The target was an ester cyclase from an unclassified Duganella, possibly a single domain of it: MQAIDIVKQYASAFNAHNVPAVLELFGSTGTYTDPVAGNALHQADLGGYIHGLLGAFPDLQFELVRLAPAGDNLVVLEWIMHGTNTGPSPSGPASGRTLAMPGVDLITVDGDGIAHLVAYFDRMLYAEQMGLLPQEQAA

The starting design was a 93-residue minibinder: GLDEDKVEEVIEELAERYEASGGKYAAVSPKVRDVLKDPDADYTPEELLEAAKEIIEKVSKYFEGRGLKVKATILKGFRLYIEIAPLDYPIPN

The site was largely helical. Binder strands 2 and 3 lay against target Val19, Pro20, Leu23 and Glu24, and also reached Ser28, Gln43 and Gly47. Binder loops touched target Ala44 and His51, while Arg17, in the binder's first helix, paired with target Asp45.

All structures and outcomes here were computed, and none was tested by experiment. Each variant was made from the best design so far, called the parent, and compared with it. Mutations always refer to the binder.

## Variant 1: S29Y and Y81T

Loop residue Ser29 rested on target Ala44, and Tyr81, in strand 3, lay against target Val19, Pro20, Leu23 and Gly47. Changing both gave a variant that was inferior by the score and had no reliable placement. Threonine probably could not cover the ring's broad patch, although added bulk at 29 may also have hurt.

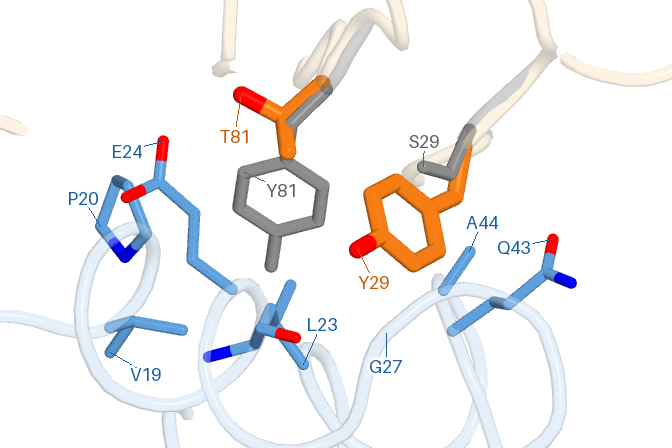
Y81T and S29Y overlaid on the parent's pose near target Val19, Pro20, Leu23 and Ala44, with old side chains gray, new ones orange and target residues blue. Here and below, any dashes link polar atoms that lie close in one sampled model; the discussion ignores those that don't recur across predictions.

## Variant 2: R17I and S29N

Arg17 formed the salt bridge to target Asp45, and Ser29 touched neighboring Ala44. Together the mutations were predicted to destabilize the complex greatly. No credible binding mode emerged. Isoleucine cannot pair with a carboxylate, a plausible cause, but the part played by Asn29 was not separated.

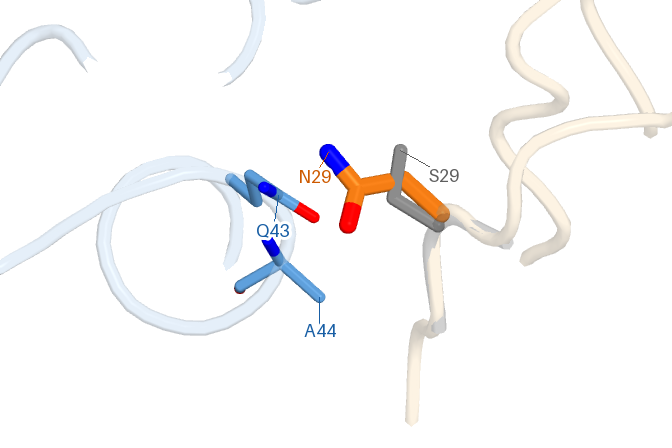
S29N overlaid on the parent's pose, beside target Gln43 and Ala44.

## Variant 3: K76Y

Lys76, in strand 2, lay against target Glu24 and hydrogen-bonded to it through its own backbone. Tyrosine proved far inferior by the score, leaving the binder's position uncertain. A flexible, positive side chain presumably suited this acidic neighbor better than a rigid, neutral ring.

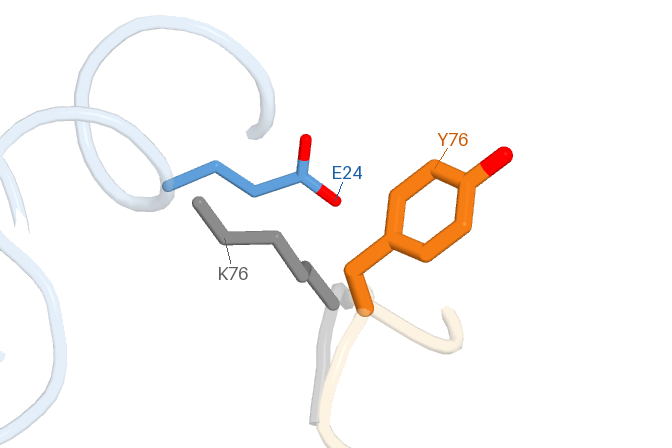
K76Y overlaid on the parent's pose, beside target Glu24.

## Variant 4: Y89F

Tyr89, in the binder's last loop, leaned on target His51. Removing its hydroxyl was predicted to destabilize the complex, and the variant could not be placed with confidence. Since phenylalanine kept the ring, the result suggested that a polar group was useful here.

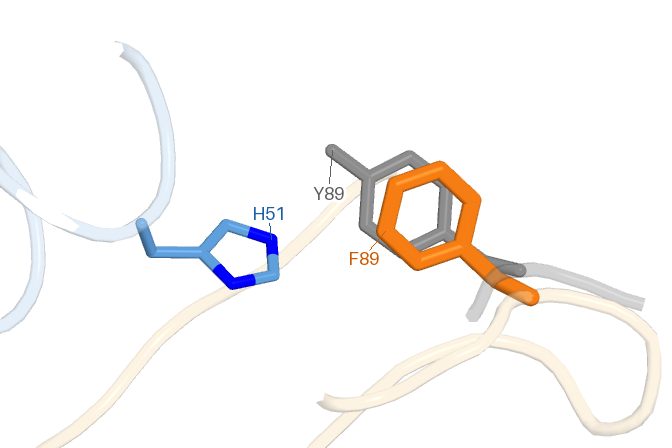
Y89F with target His51.

## Variant 5: R17V, Y25H and L75I

Three contacts were altered at once: Arg17 with target Asp45, Tyr25 with target His51, and Leu75 with target Pro20 and Glu24. By the score, the result was far inferior. It had no dependable pose, and the loss of charge could not be disentangled from the two changes in shape.

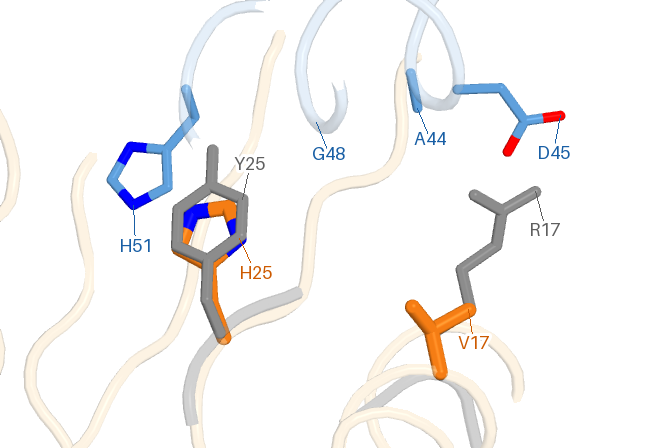
R17V and Y25H overlaid on the parent's pose, near target Asp45 and His51.

## Variant 6: R17N and Y81W

Asparagine replaced the arginine paired with target Asp45, and tryptophan replaced the tyrosine covering target Val19, Pro20, Leu23 and Gly47. A large destabilization was predicted, with no settled binding mode. Asparagine is short and uncharged, and tryptophan may have crowded the patch; either could have been responsible.

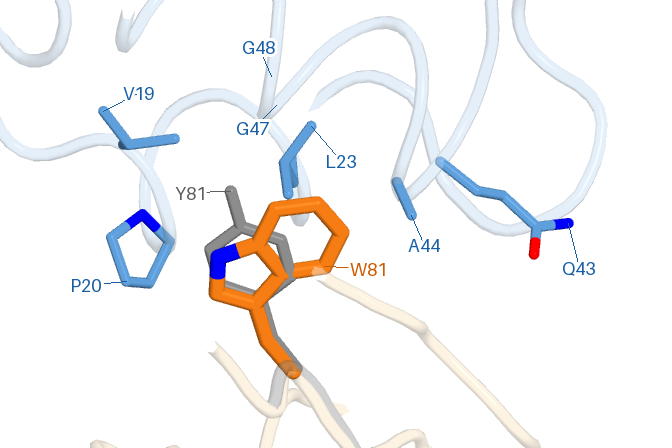
Y81W overlaid on the parent's pose, among target Val19, Pro20, Leu23 and Gly47.

## Variant 7: Y25N

Loop residue Tyr25 rested against target His51. This single mutation left the design far inferior by the score and without a convincing placement. A small amide probably lacked the reach and flat surface needed to meet the imidazole. The starting design was still the parent.

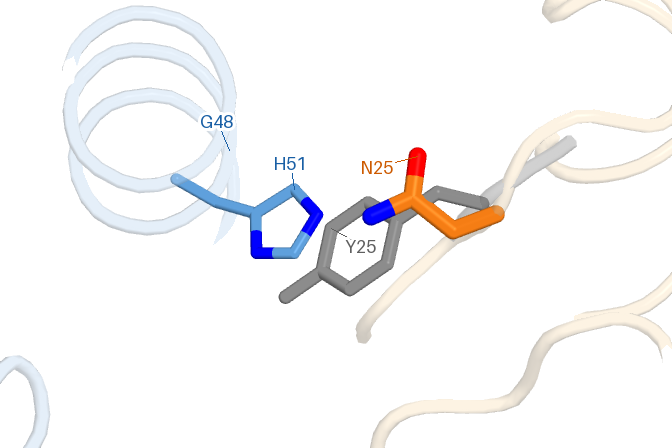
Y25N overlaid on the parent's pose, near target Gly48 and His51.

## Variant 8: P90K

Pro90, in the last loop, only grazed target His51. Lysine was predicted to stabilize the complex, and the variant became the parent. Lys90 made no persistent contact with the target, so direct interactions did not explain the gain. Removing proline's backbone constraint may have let the loop settle differently.

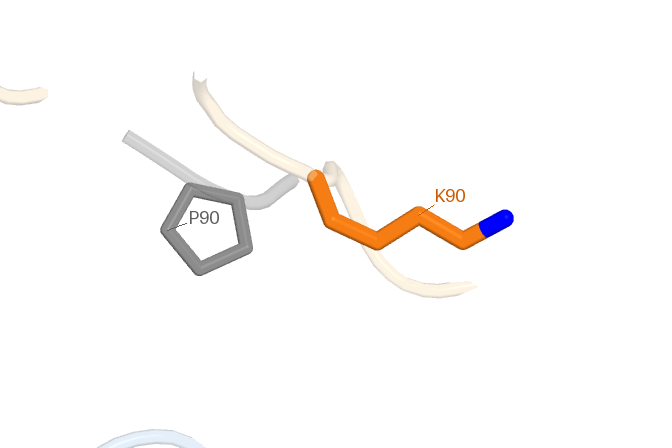
P90K, with no target residue close enough to be drawn.

## Variant 9: R17K

The arginine paired with target Asp45 was exchanged for another positive residue. The variant was inferior by the score, although Lys17 kept the salt bridge. Arginine's longer reach and broader hydrogen-bonding group may have offered an advantage in this parent.

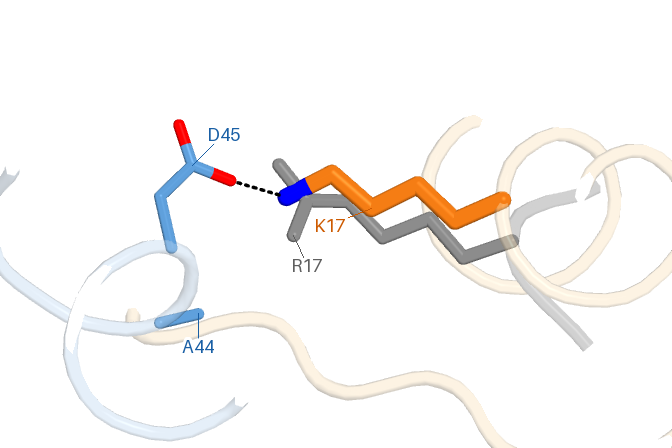
R17K with target Ala44 and Asp45.

## Variant 10: R17V

Here valine replaced the partner of target Asp45 with no accompanying mutation. The complex was predicted to be much less stable, and no trustworthy pose remained. Set beside the lysine variant, this pointed to a need for positive charge, though valine's poor fit to helices may have contributed.

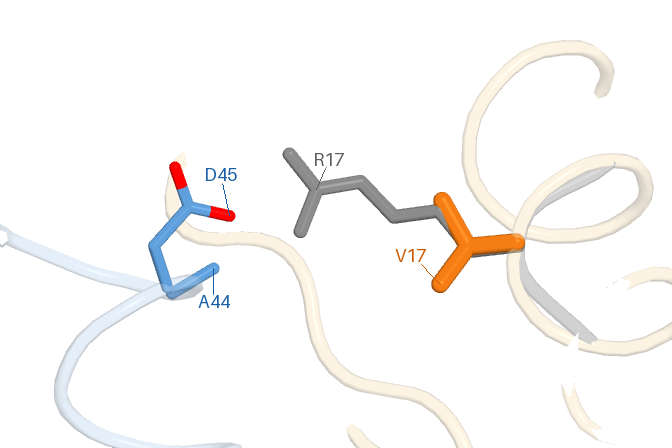
R17V overlaid on the parent's pose, near target Ala44 and Asp45.

## Variant 11: Y89E

In the current parent, Tyr89 both touched target His51 and hydrogen-bonded to it. Glutamate was superior by the score and was carried forward. Glu89 kept a hydrogen bond to His51, while the ring's packing and binder Pro92's contact with that histidine disappeared. Together with Y89F, this implied that polarity mattered more here than aromatic surface.

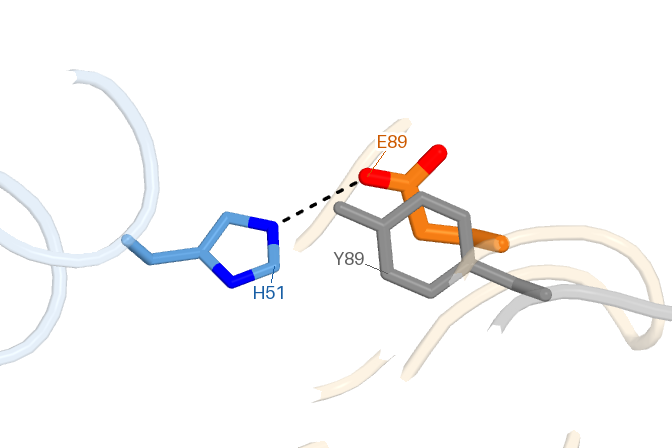
Y89E with target His51.

## Variant 12: R17K, A51Q and G77K

Arg17 was paired with target Asp45, whereas binder Ala51, in helix 2, and Gly77, in a loop, had no lasting target contacts. The three mutations were predicted to stabilize the complex, and all entered the parent.

Lys17 retained the salt bridge, and Gln51 stayed out of contact. Lys77 formed a new salt bridge to target Asp112, and binder Lys76 gained hydrogen bonds to the backbones of target Glu24 and Asp112, while binder Arg79 left target Ser28. Because R17K alone had been unfavorable, the new charge pair was a plausible source of the gain, but G77K was never tested separately.

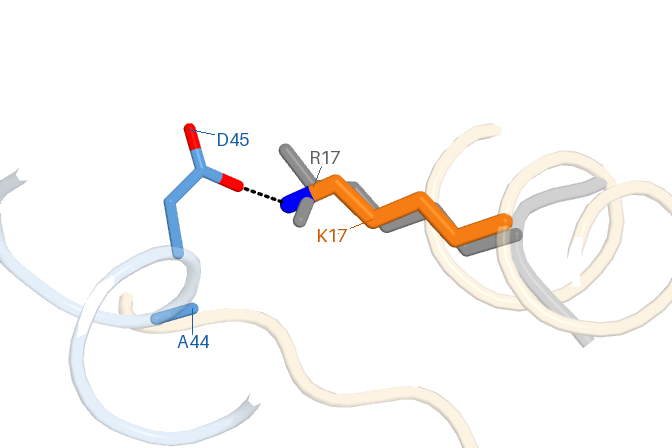
R17K, one of the three mutations, with target Ala44 and Asp45.

## Variant 13: L75H

Leu75, in strand 2, lay on target Pro20 and Glu24. With histidine there, the design was far inferior by the score.

His75 kept both contacts, reached target Leu23 and hydrogen-bonded to the backbone of Pro20. Binder Ser29, Arg79 and Pro92 also gained interactions, but Glu89 lost its bond to target His51. The added contacts may not have repaid the cost of burying a polar ring against a largely nonpolar patch.

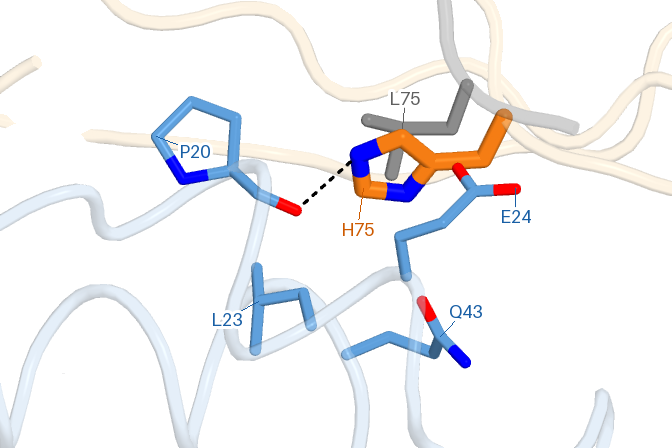
L75H with target Pro20, Leu23, Glu24 and Gln43.

## Variant 14: K90P

Lys90, by now just brushing target His51, was returned to proline. The reversion was predicted to destabilize the complex. Pro90 made similarly marginal contact, and binder Pro92 regained its place on His51, but Glu89's hydrogen bond was lost. Lysine had thus been favored in two backgrounds, consistent with an effect on loop shape.

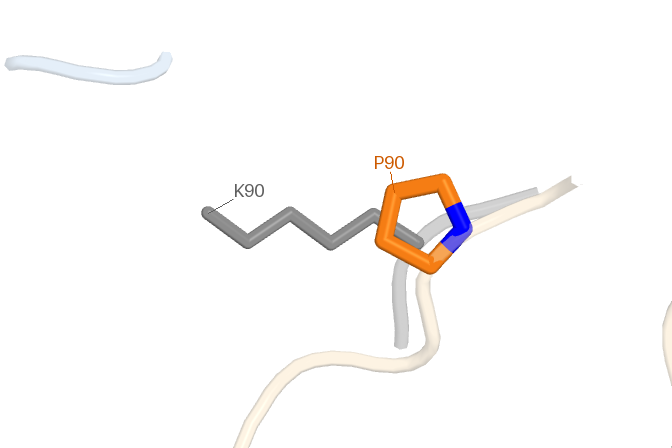
K90P, with no target residue near enough to appear.

## Variant 15: K53E

Lys53, in binder helix 2, had no regular contact with the target. Reversing its charge gave a variant inferior by the score. Glu53 also stayed clear, yet binder Lys76 lost its bonds to the backbones of target Glu24 and Asp112, and Arg79 returned to target Ser28. Negative charge may have been unwelcome near an acidic site, though the contacts did not show how the effect traveled.

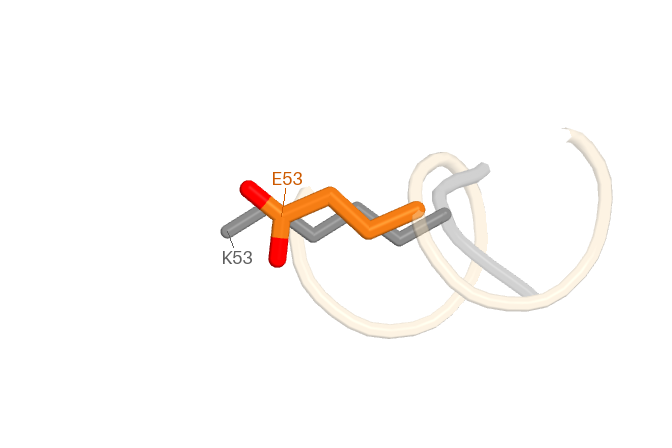
K53E, with no target residue within drawing range.

## Variant 16: Y25F and I91M

Tyr25 rested on target His51, which loop residue Ile91 scarcely reached. The pair of mutations was predicted to destabilize the complex severely.

Phe25 touched target Gly48 as well as His51, and Met91 had no stable contact. Binder Lys76 lost its bonds to the target backbone and Tyr81 left target Pro20, while Ser29 bonded to target Gln43 and Arg79 met Ser28. The binder seemed to have shifted, but whether the missing hydroxyl or the methionine caused this was unresolved.

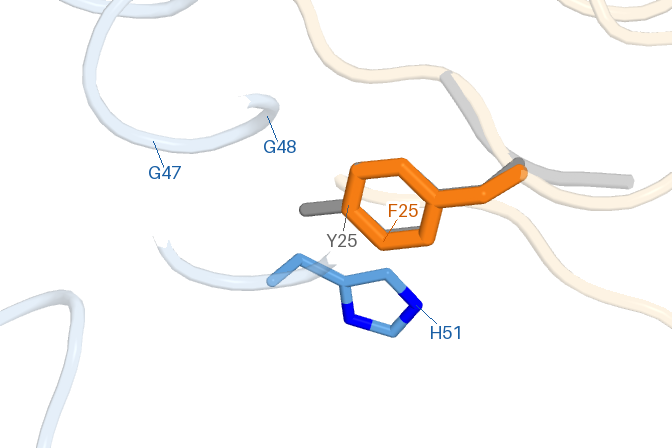
Y25F with target Gly47, Gly48 and His51.

## Variant 17: Y25Q, R79Y and E89N

Tyr25 and Glu89 both engaged target His51, while Arg79, in strand 3, lay against target Gln43 and hydrogen-bonded to it. The triple variant was far inferior by the score, with no clear binding mode. Losing the ring at 25 echoed Y25N, but the other two mutations could have been costly too.

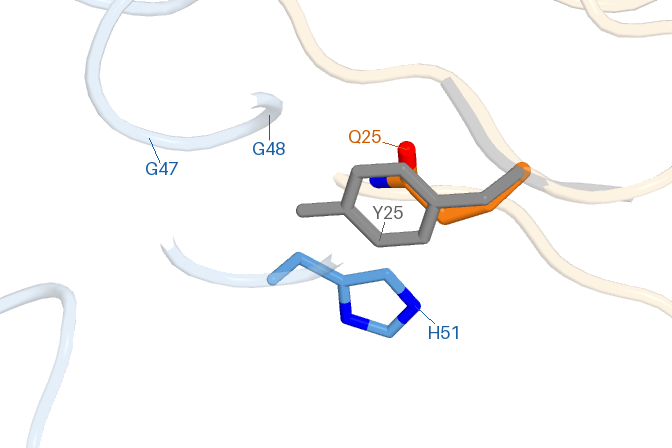
Y25Q overlaid on the parent's pose, near target Gly47, Gly48 and His51.

## Variant 18: K31V and N93M

Loop residue Lys31 had no sustained target contact, and the terminal Asn93 only skimmed target His17, Asn18, Val19 and Pro20. This variant was superior by the score, and both mutations were kept.

Val31 remained out of contact, and Met93 now grazed target His51. Binder Glu89 lost its bond to His51, and Pro92 lost a contact with target Leu54. The tail had apparently rearranged, but the contacts did not explain the gain or assign it to either mutation.

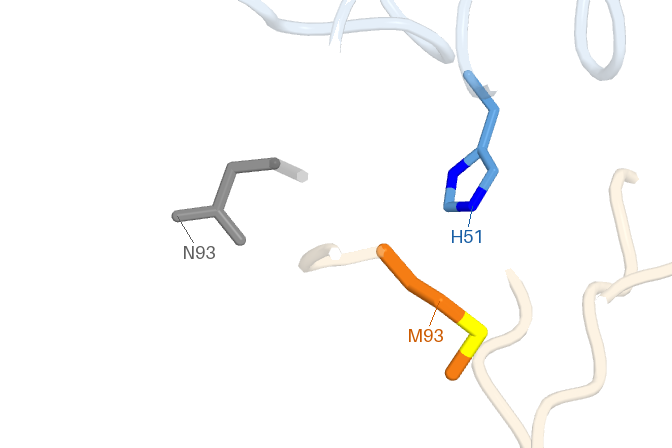
N93M near target His51, with the parent overlaid on the variant's pose.

## What the predictions favor

Variant 18 was the best design overall, far superior to the start by the score and with a confidently predicted interface. It carried R17K, K31V, A51Q, G77K, Y89E, P90K and N93M: GLDEDKVEEVIEELAEKYEASGGKYAAVSPVVRDVLKDPDADYTPEELLEQAKEIIEKVSKYFEGRGLKVKATILKKFRLYIEIAPLDEKIPM

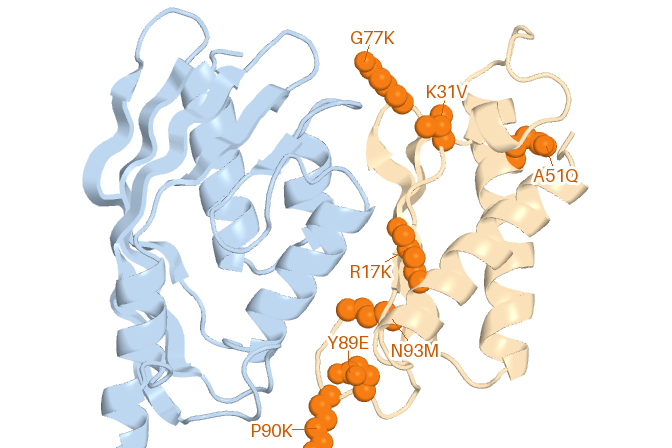
The whole final complex, with the target pale blue, the binder pale orange and side chains that differ from the start shown as orange spheres.

The predictions favored a nonpolar center flanked by positive charges. Binder Tyr81 covered target Val19, Pro20, Leu23, Ala44 and Gly47, with Thr73 and Leu75 also on Pro20. Around them, a basic residue at 17 paired with target Asp45, Lys76 engaged Glu24 and the backbone of Asp112, and Lys77 paired with Asp112. Binder Arg79 hydrogen-bonded to target Gln43, and the small Ser29 to the backbone of Ala44.

At target His51, the preferred arrangement kept tyrosine at binder position 25, with Ile91 lying on His51 and Gly55. The last loop did better with glutamate at 89 and lysine at 90, although Glu89's hydrogen bond did not persist in the final model.

The changes to avoid, on these predictions, were an uncharged residue at 17, a small amide at 25, histidine at 75, tyrosine at 76, phenylalanine at 89, proline at 90 and glutamate at 53. Replacing Ser29, Arg79 or Tyr81 also looked unfavorable, but was tried only alongside other mutations. Additional contacts did not by themselves ensure a more stable predicted complex.